# Fitting a helical minibinder to a clostridial nitroreductase

A tryptophan near the end of a helix marked one edge of the site on this nitroreductase from Clostridia. Nearby loops offered a tyrosine, a methionine and several accessible backbone groups to a 78-residue minibinder.

Target sequence: MTIQKLMQNRYSVRSYSQMPLQPEHLAQILNAGRAAPTAANRQPQRVLVVRSEDGLERLGQCSRSLFGAPCALIVCTDRESAWQRQQDQFNSATMDASIVTTHMMLQAWDLGIGSCWVCAFDPDKVRRLFNIPDNWQIECLLPLGYPAADAAPGPNHSQRKPPEATVFDEQVPEQT

Starting binder: GLAAELEAFIREFLDKVKKNTENEQIQKRIDSFKEQLREQVGKLSDESARRLLEFRDKPDPTAEDLDRISSIFWRGLR

This is the structural model for those sequences.
């Protein structure tokens, strides 16, 4: 599969088989995250792997959006370790986590493993139940699993704004 | 024994489903199932093993049958 086809075909899976991930495939997914670029190579991402029955039950108390996945990642960042742009104080941690997580999502899809980027969760409960340090920001949950046979892309999966709405040549045109 | 018989049946079932689908993600899921099968099949409860063998009489297995067999297999490990 070409990289373009991979990026186009991947979709948010919300129905999973109960088959566990093979340990070597999970390792490949995590290694893809480690290979991702981060600002100034600061690597502020902190990824917690949840795959035990007890751990998934605990995480289920924090979010309704695990969809029965047999594995989930809690993607956090240490904002203090991230690159910070001096001019406007932009901190790269959330951006870096997004790059890392996208690499993991694409590697998973290439292995036949679906995922779903979840922002709908109770961060205080996640922090408490998984003993996440106060100085880490909890960026997202990432359920991982093989898609169930009835899994399909959502109706808007292929809808994209036209290129000229998101890509500009040289300057942004005068708005008024 | 029973474990060997069950492994052979499930492997044949998975091969039939893989042959009948063009869905690449389902094919990869089947390959992963086959790779884990020998290690796990001996861990099945007697009830789950019996339920799985009921599928021997079903012709032309589909992706929906894959979900049913997978559910019985992975939930049925002791």
């Amino acid at each position: 599969m070409t990289i373009q086809k991979l990026m186009q075909n991947r979709y948010s899976v919300r129905s999973y088989s109960q088959m566990p991930l093979q340990p070597e495939h999970l390792a490949q997914i995590l290694n893809a995250g480690r290979a991702a670029p981060t600002a100034a190579n600061r690597q502020p991402q902190r990824v917690l792997v949840v795959r035990s029955e007890d751990g998934l039950e605990r995480l289920g108390q924090c979010s309704r959006s695990l969809f029965g996945a047999p594995c989930a990642l809690i993607v956090c960042t240490d904002r203090e370790s991230a690159w910070q742009r001096q001019q406007d104080q932009f901190n790269s941690a959330t951006m870096d986590a997004s790059i890392v997580t996208t690499h993991m999502m694409l590697q998973a899809w290439d292995l036949g493993i679906g995922s779903c980027w979840v922002c709908a969760f109770d961060p205080d409960k996640v922090r408490r139940l998984f003993n996440i340090p106060d100085n880490w920001q909890i960026e997202c949950l990432l359920p991982l699993g093989y898609p169930a046979a009835d899994a399909a892309p959502g109706p808007n999966h292929s809808q994209r704004k036209p290129p000229e709405a998101t890509v500009f040549d040289e300057q942004v045109p005068e708005q008024t | 024994g029973l474990a060997a018989e069950l492994e052979a049946f499930i492997r044949e079932f998975l091969d039939k489903v893989k042959k009948n689908t063009e869905n690449e993600q389902i094919q990869k899921r089947i390959d992963s199932f086959k790779e884990q099968l020998r290690e796990q099949v001996g861990k099945l409860s007697d009830e789950s093993a019996r339920r799985l063998l009921e599928f021997r009489d079903k012709p032309d297995p589909t992706a929906e049958d894959l979900d049913r067999i997978s559910s019985i297999f992975w939930r049925g490990l002791r």

All structures and effects on binding described here were a prediction model's estimates, presumably reasonable but never measured.

Binder helix 2 ran from the target's W109 past Y146 to Q22, while helix 4 lay against target residues 17–20, A148 and A149. Each candidate carried mutations in the binder and was compared with its parent, the best design so far, called the incumbent.

## Helix 2 and the backbone around target W109

Candidate 1 was Q25→E + K28→Q + D67→E + S70→N. Q25, K28 and D67 had hydrogen-bonded to the target backbone at W109, D110 and A149 respectively, while S70 had grazed S17. It ranked far lower, and the model could not place it reliably. New charge or altered reach may have spoiled those bonds.

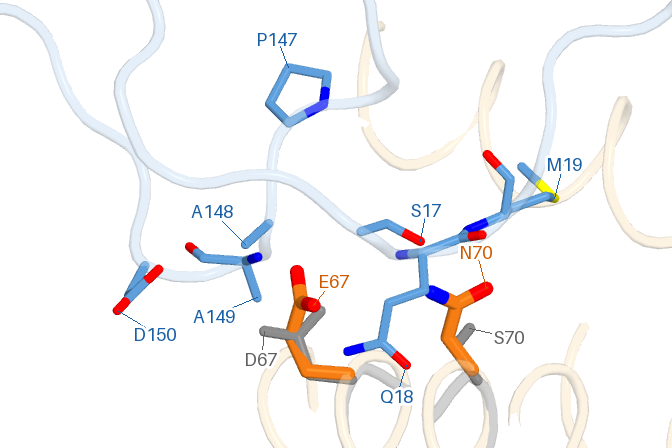
D67→E + S70→N, laid onto the incumbent's pose near target S17, A149 and D150, with old side chains gray, new ones orange and target residues blue. Only one of the repeated predictions is pictured each time, with dashes for its possible hydrogen bonds; only those that persist from model to model count as bonds in the text.

Candidate 2, Q25→E + R29→L + Q36→Y, altered residues resting on the target's W109 (Q25), on S17, M19 and Y146 (R29), and on Q22 (Q36). Predicted affinity fell sharply, leaving no dependable pose. Leucine could not reproduce the arginine's hydrogen bond to the target's P147 backbone, one possible cost among several.

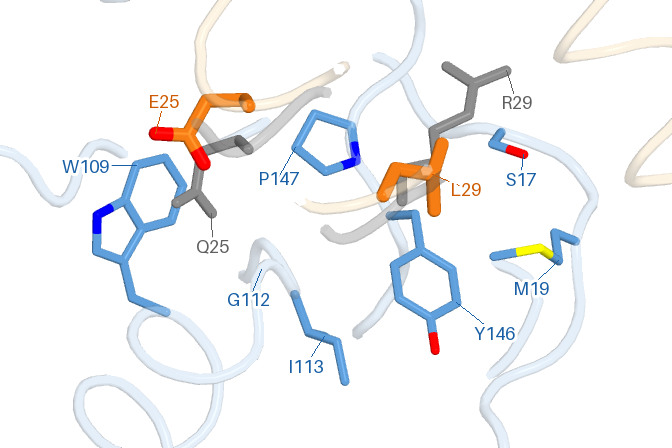
R29→L + Q25→E, with target M19, W109, Y146 and P147.

In candidate 3, E24→K + K28→T + E64→Q, the glutamates had only brushed the target's M1 and A149, whereas K28 had lain across L111 and G112. It scored far below the incumbent, its position uncertain. Threonine was probably too short to reach the target's D110 backbone, though the charge changes could also have mattered.

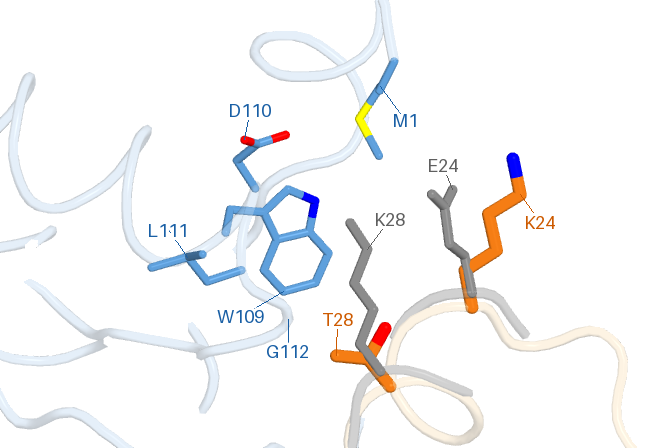
K28→T + E24→K, with target M1, D110, L111 and G112.

Candidate 4 combined K28→H + Q36→L + E64→K + S71→I. K28 had bonded to the target's D110, Q36 had met Q22 and E64 had skimmed A149; S71 had no regular partner. By the model it was much less likely to bind, and no clear arrangement emerged. Losing the lysine's reach was again a plausible cause.

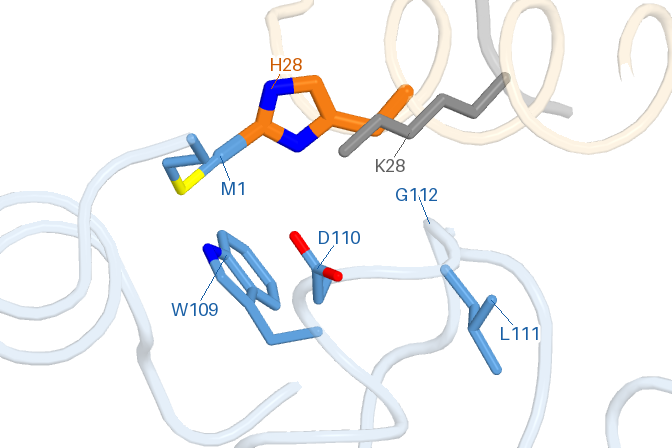
K28→H beside target D110, L111 and G112.

Candidate 5, Q25→H + E64→W + R75→L, changed side chains beside the target's W109, A149 and Q18 respectively. It ranked lower, without a trustworthy pose, so the starting design remained the incumbent. A rigid histidine ring may have substituted poorly for glutamine's flexible hydrogen-bonding arm.

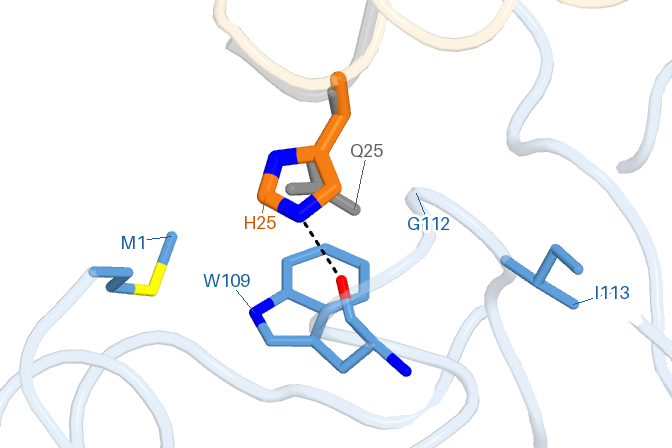
Q25→H near target W109, G112 and I113.

## The target loop from S17 to Q22

Candidate 6 was E35→D + Q36→M + S71→A. E35 had hydrogen-bonded to the target's Q22 while lying near the like-charged target E24; Q36 had also touched Q22, and S71 nothing steadily. The modelled interface improved, making this the incumbent. M36 covered the target's M19 as well as Q22, binder S32 settled against Q22, and D35 barely reached it. Added hydrophobic contact and reduced repulsion were both plausible contributors.

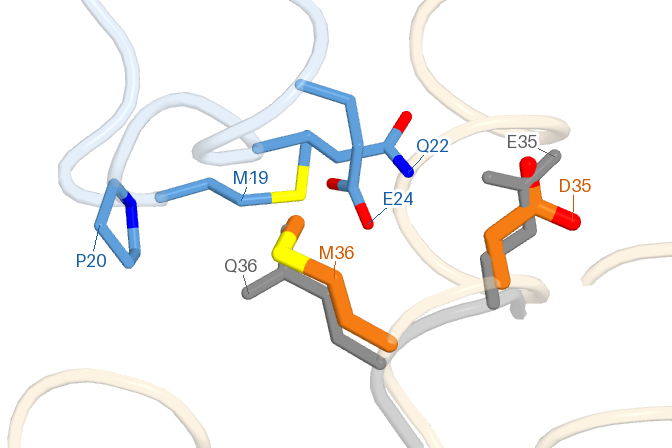
Q36→M + E35→D, with target M19, Q22 and E24.

Candidate 7, E24→R + E64→Q + S70→N, replaced residues in glancing contact with the target's M1, A149 and S17. It scored far below the incumbent. R24 leaned on M1 and N70 hydrogen-bonded to S17, gains that did not explain the result; losing negative charge might have.

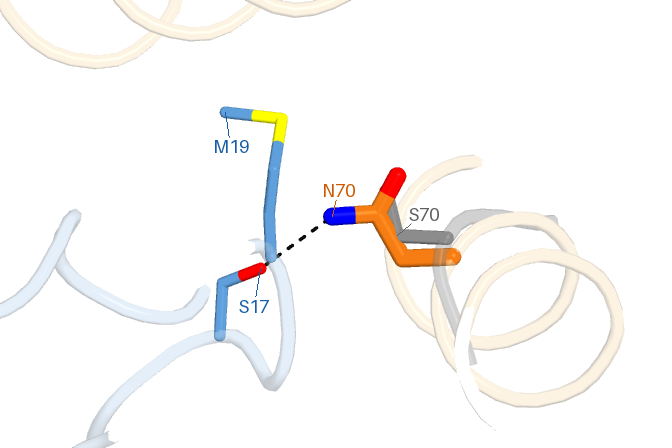
S70→N beside target S17 and M19.

Candidate 8 carried E24→N + F33→R + M36→Q + E64→K. F33 and M36 had both covered the target's M19, while the glutamates had been peripheral. Predicted affinity dropped steeply, and the model found no convincing placement. Polar replacements probably suited the greasy methionine poorly.

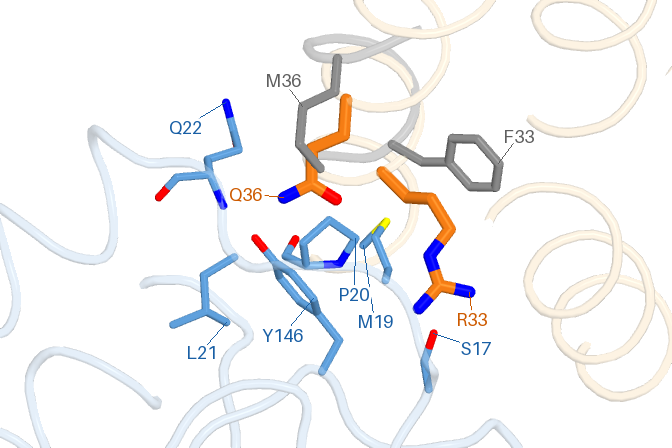
M36→Q + F33→R, laid onto the incumbent's pose near target M19, Q22 and Y146.

## Target Y146 and the scaffold behind the interface

Candidate 9 was I10→L + R29→S + R38→A + S70→N. R29 had rested on the target's Y146 and bonded to the P147 backbone, S70 had grazed S17, and the others had lacked lasting contacts. It ranked higher and became the incumbent. S29 still met Y146, N70 hydrogen-bonded to S17, and binder Q25 and A63 gained contact with target G112 and A149. A smaller residue at 29 may have let the helices settle closer. N70 had also appeared in losing candidates, so it guaranteed nothing.

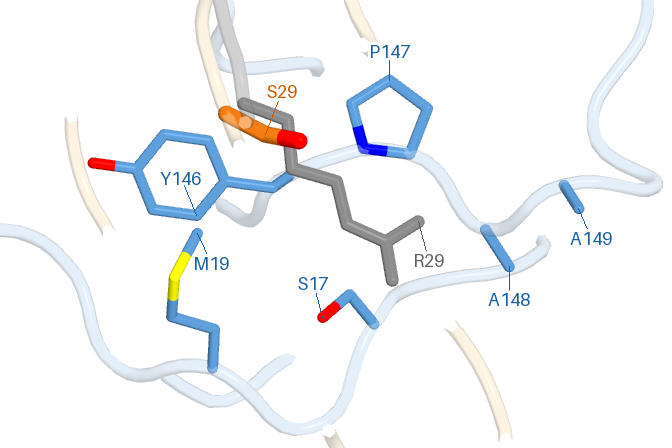
R29→S, with target M19, Y146 and P147.

Candidate 10, Q27→K + A49→I + D57→E, involved no residue that regularly touched the target. It scored about level with the incumbent and was not kept. The replacements also stayed clear, although binder Q25 picked up contact with target P147.

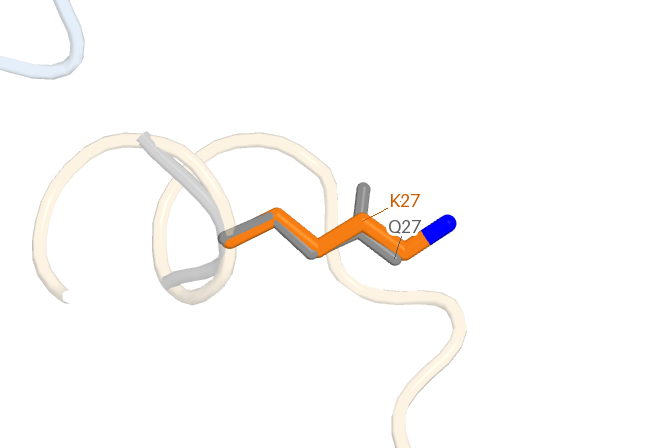
Q27→K, with no target residue close enough to draw.

Candidate 11, I30→A + S48→T + G76→A, likewise changed residues without steady target partners. Predicted affinity rose, and these mutations were carried forward. The new residues remained off the interface, but binder Q25 reached target P147 and binder R78 hydrogen-bonded to target Q18. The benefit was presumably indirect, perhaps because alanine favors a helix more than glycine does.

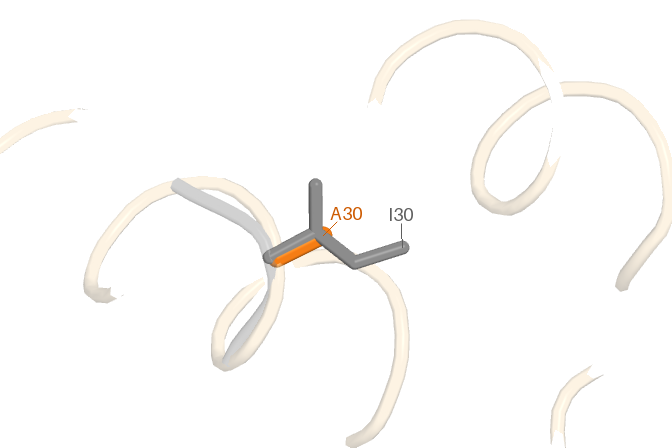
I30→A, with no target residue within drawing range.

## Helix 4 and the contact face of helix 2

Candidate 12 was K28→R + A63→M + N70→G. K28 had engaged the target's D110, L111 and G112, A63 had touched A149, and N70 had bonded to S17. The modelled interface deteriorated badly. R28 bonded to the W109 and D110 backbone but left L111. The S17 bond vanished, and binder D67 lay near the target's like-charged D150. Glycine may also have loosened helix 4.

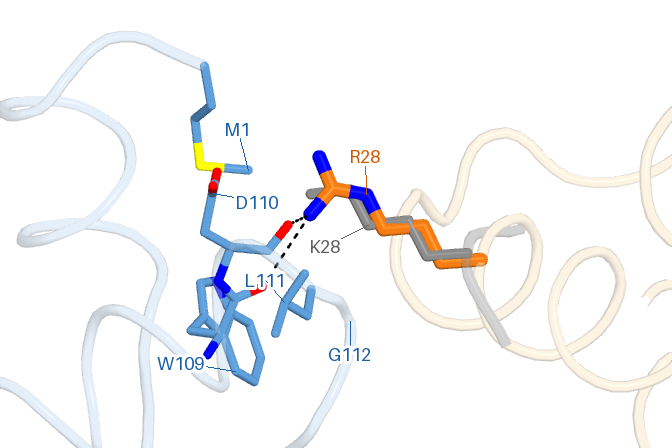
K28→R, with target W109, D110, L111 and G112.

Candidate 13 combined I26→N + E64→D + D67→N + R78→N. I26 had skimmed the target's A149, E64 and D67 had pressed against it, and R78 had bonded to Q18. It ranked far lower. N26 gained a hydrogen bond to the A149 backbone and N67 to D150, but D64 lost A149, N78 lost Q18, and binder Q25, K28 and N70 each shed contact. The new bonds apparently could not repay these scattered losses.

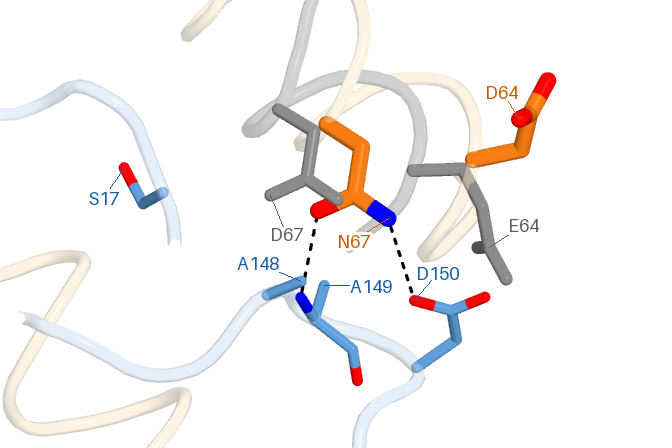
D67→N + E64→D, with target A148, A149 and D150.

In candidate 14, S32→H + F33→W + D35→S + D67→S, S32 had hydrogen-bonded to the target's Q22 and Y146. F33 had covered M19, D35 had grazed Q22, and D67 had held A148 and A149. The model judged binding much less likely. H32 lodged against the target's M19, H25 and Y146 and bonded to the L111 backbone, but forfeited the serine's bonds, while S67 lost its hold. Extra bulk at the center may have shifted the binder.

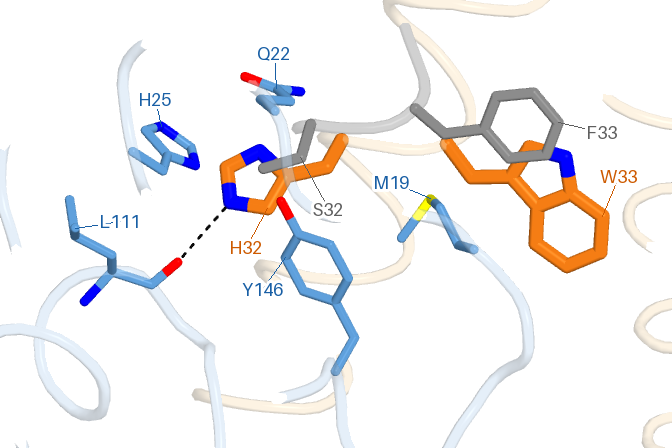
S32→H + F33→W, with target M19, Q22, H25 and Y146.

## The binder's outer surface and the interface rim

Candidate 15, Q40→H + E54→A + D60→N, changed positions with no persistent target contact. Predicted affinity hardly moved, and the incumbent stayed. The replacements found no partners, and binder E64 slipped off target A149, suggesting that this contact mattered little.

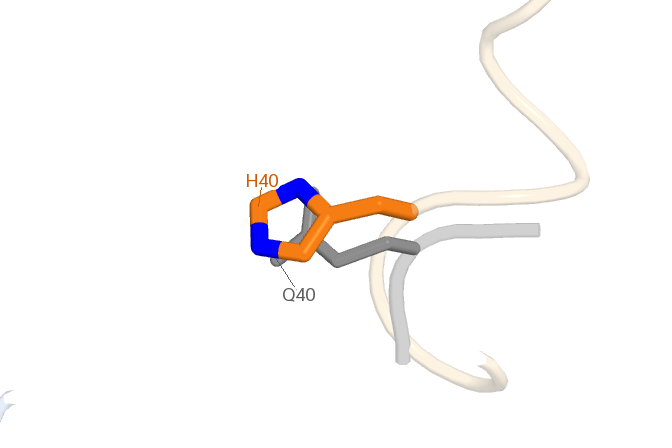
Q40→H, with no target residue near enough to show.

Candidate 16 was Q25→R + F33→W + R75→H. Q25 had nestled among the target's W109, G112 and P147, F33 had lain on M19, and R75 had bonded to Q18. It scored far below the incumbent and could not be placed with confidence. The larger residues at 25 and 33 may have overfilled their spaces.

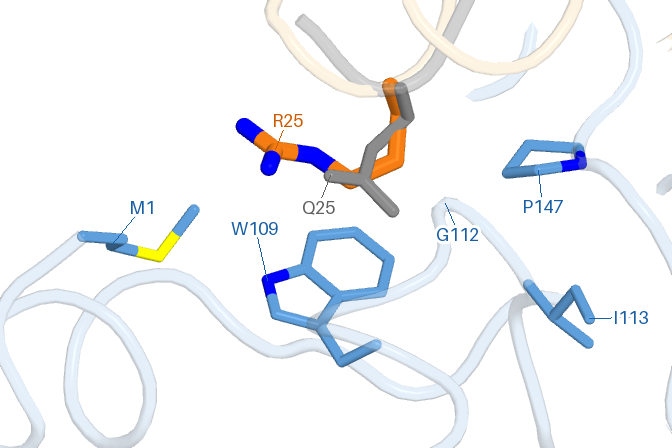
Q25→R, with target W109, G112 and P147.

## The interface as a whole

Candidate 11 was the best design overall. Carrying the mutations of candidates 6, 9 and 11, it ranked far higher than the start and had a confidently predicted interface.

Final binder: GLAAELEAFLREFLDKVKKNTENEQIQKSADSFKDMLAEQVGKLSDETARRLLEFRDKPDPTAEDLDRINAIFWRALR

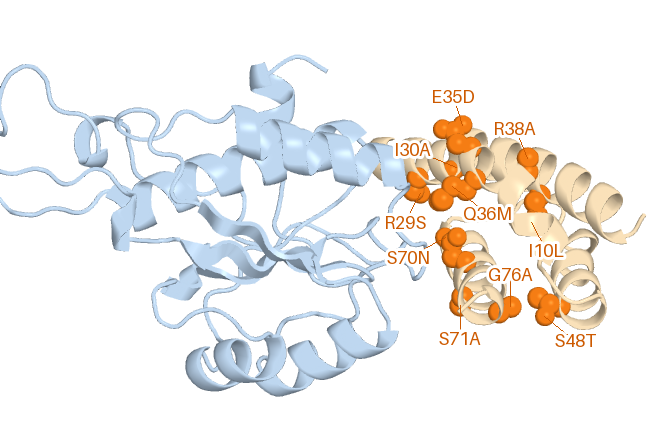
The final complex, with the target pale blue, the binder pale orange and side chains that differ from the start as orange spheres.

The predictions favored polar side chains of suitable reach against the target's backbone: binder Q25 at W109, K28 at D110 and D67 at A149. Between them, they favored small residues, S29 and S32, against target Y146, and hydrophobic F33, M36 and W74 around target M19. At the rim, binder N70 bonded to target S17, R75 and R78 bonded to target Q18, and binder E24 formed a salt bridge with target K5.

The predictions disfavored candidates that enlarged binder positions 32 or 33, made the cover over target M19 polar, or replaced binder E24, Q25, K28, E64 or D67, even when new hydrogen bonds appeared. Because mutations always came in groups, each preference remained an inference. Together they pointed toward preserving the backbone bonds and flanking acids, keeping the center compact, and giving the target's methionine a nonpolar cover.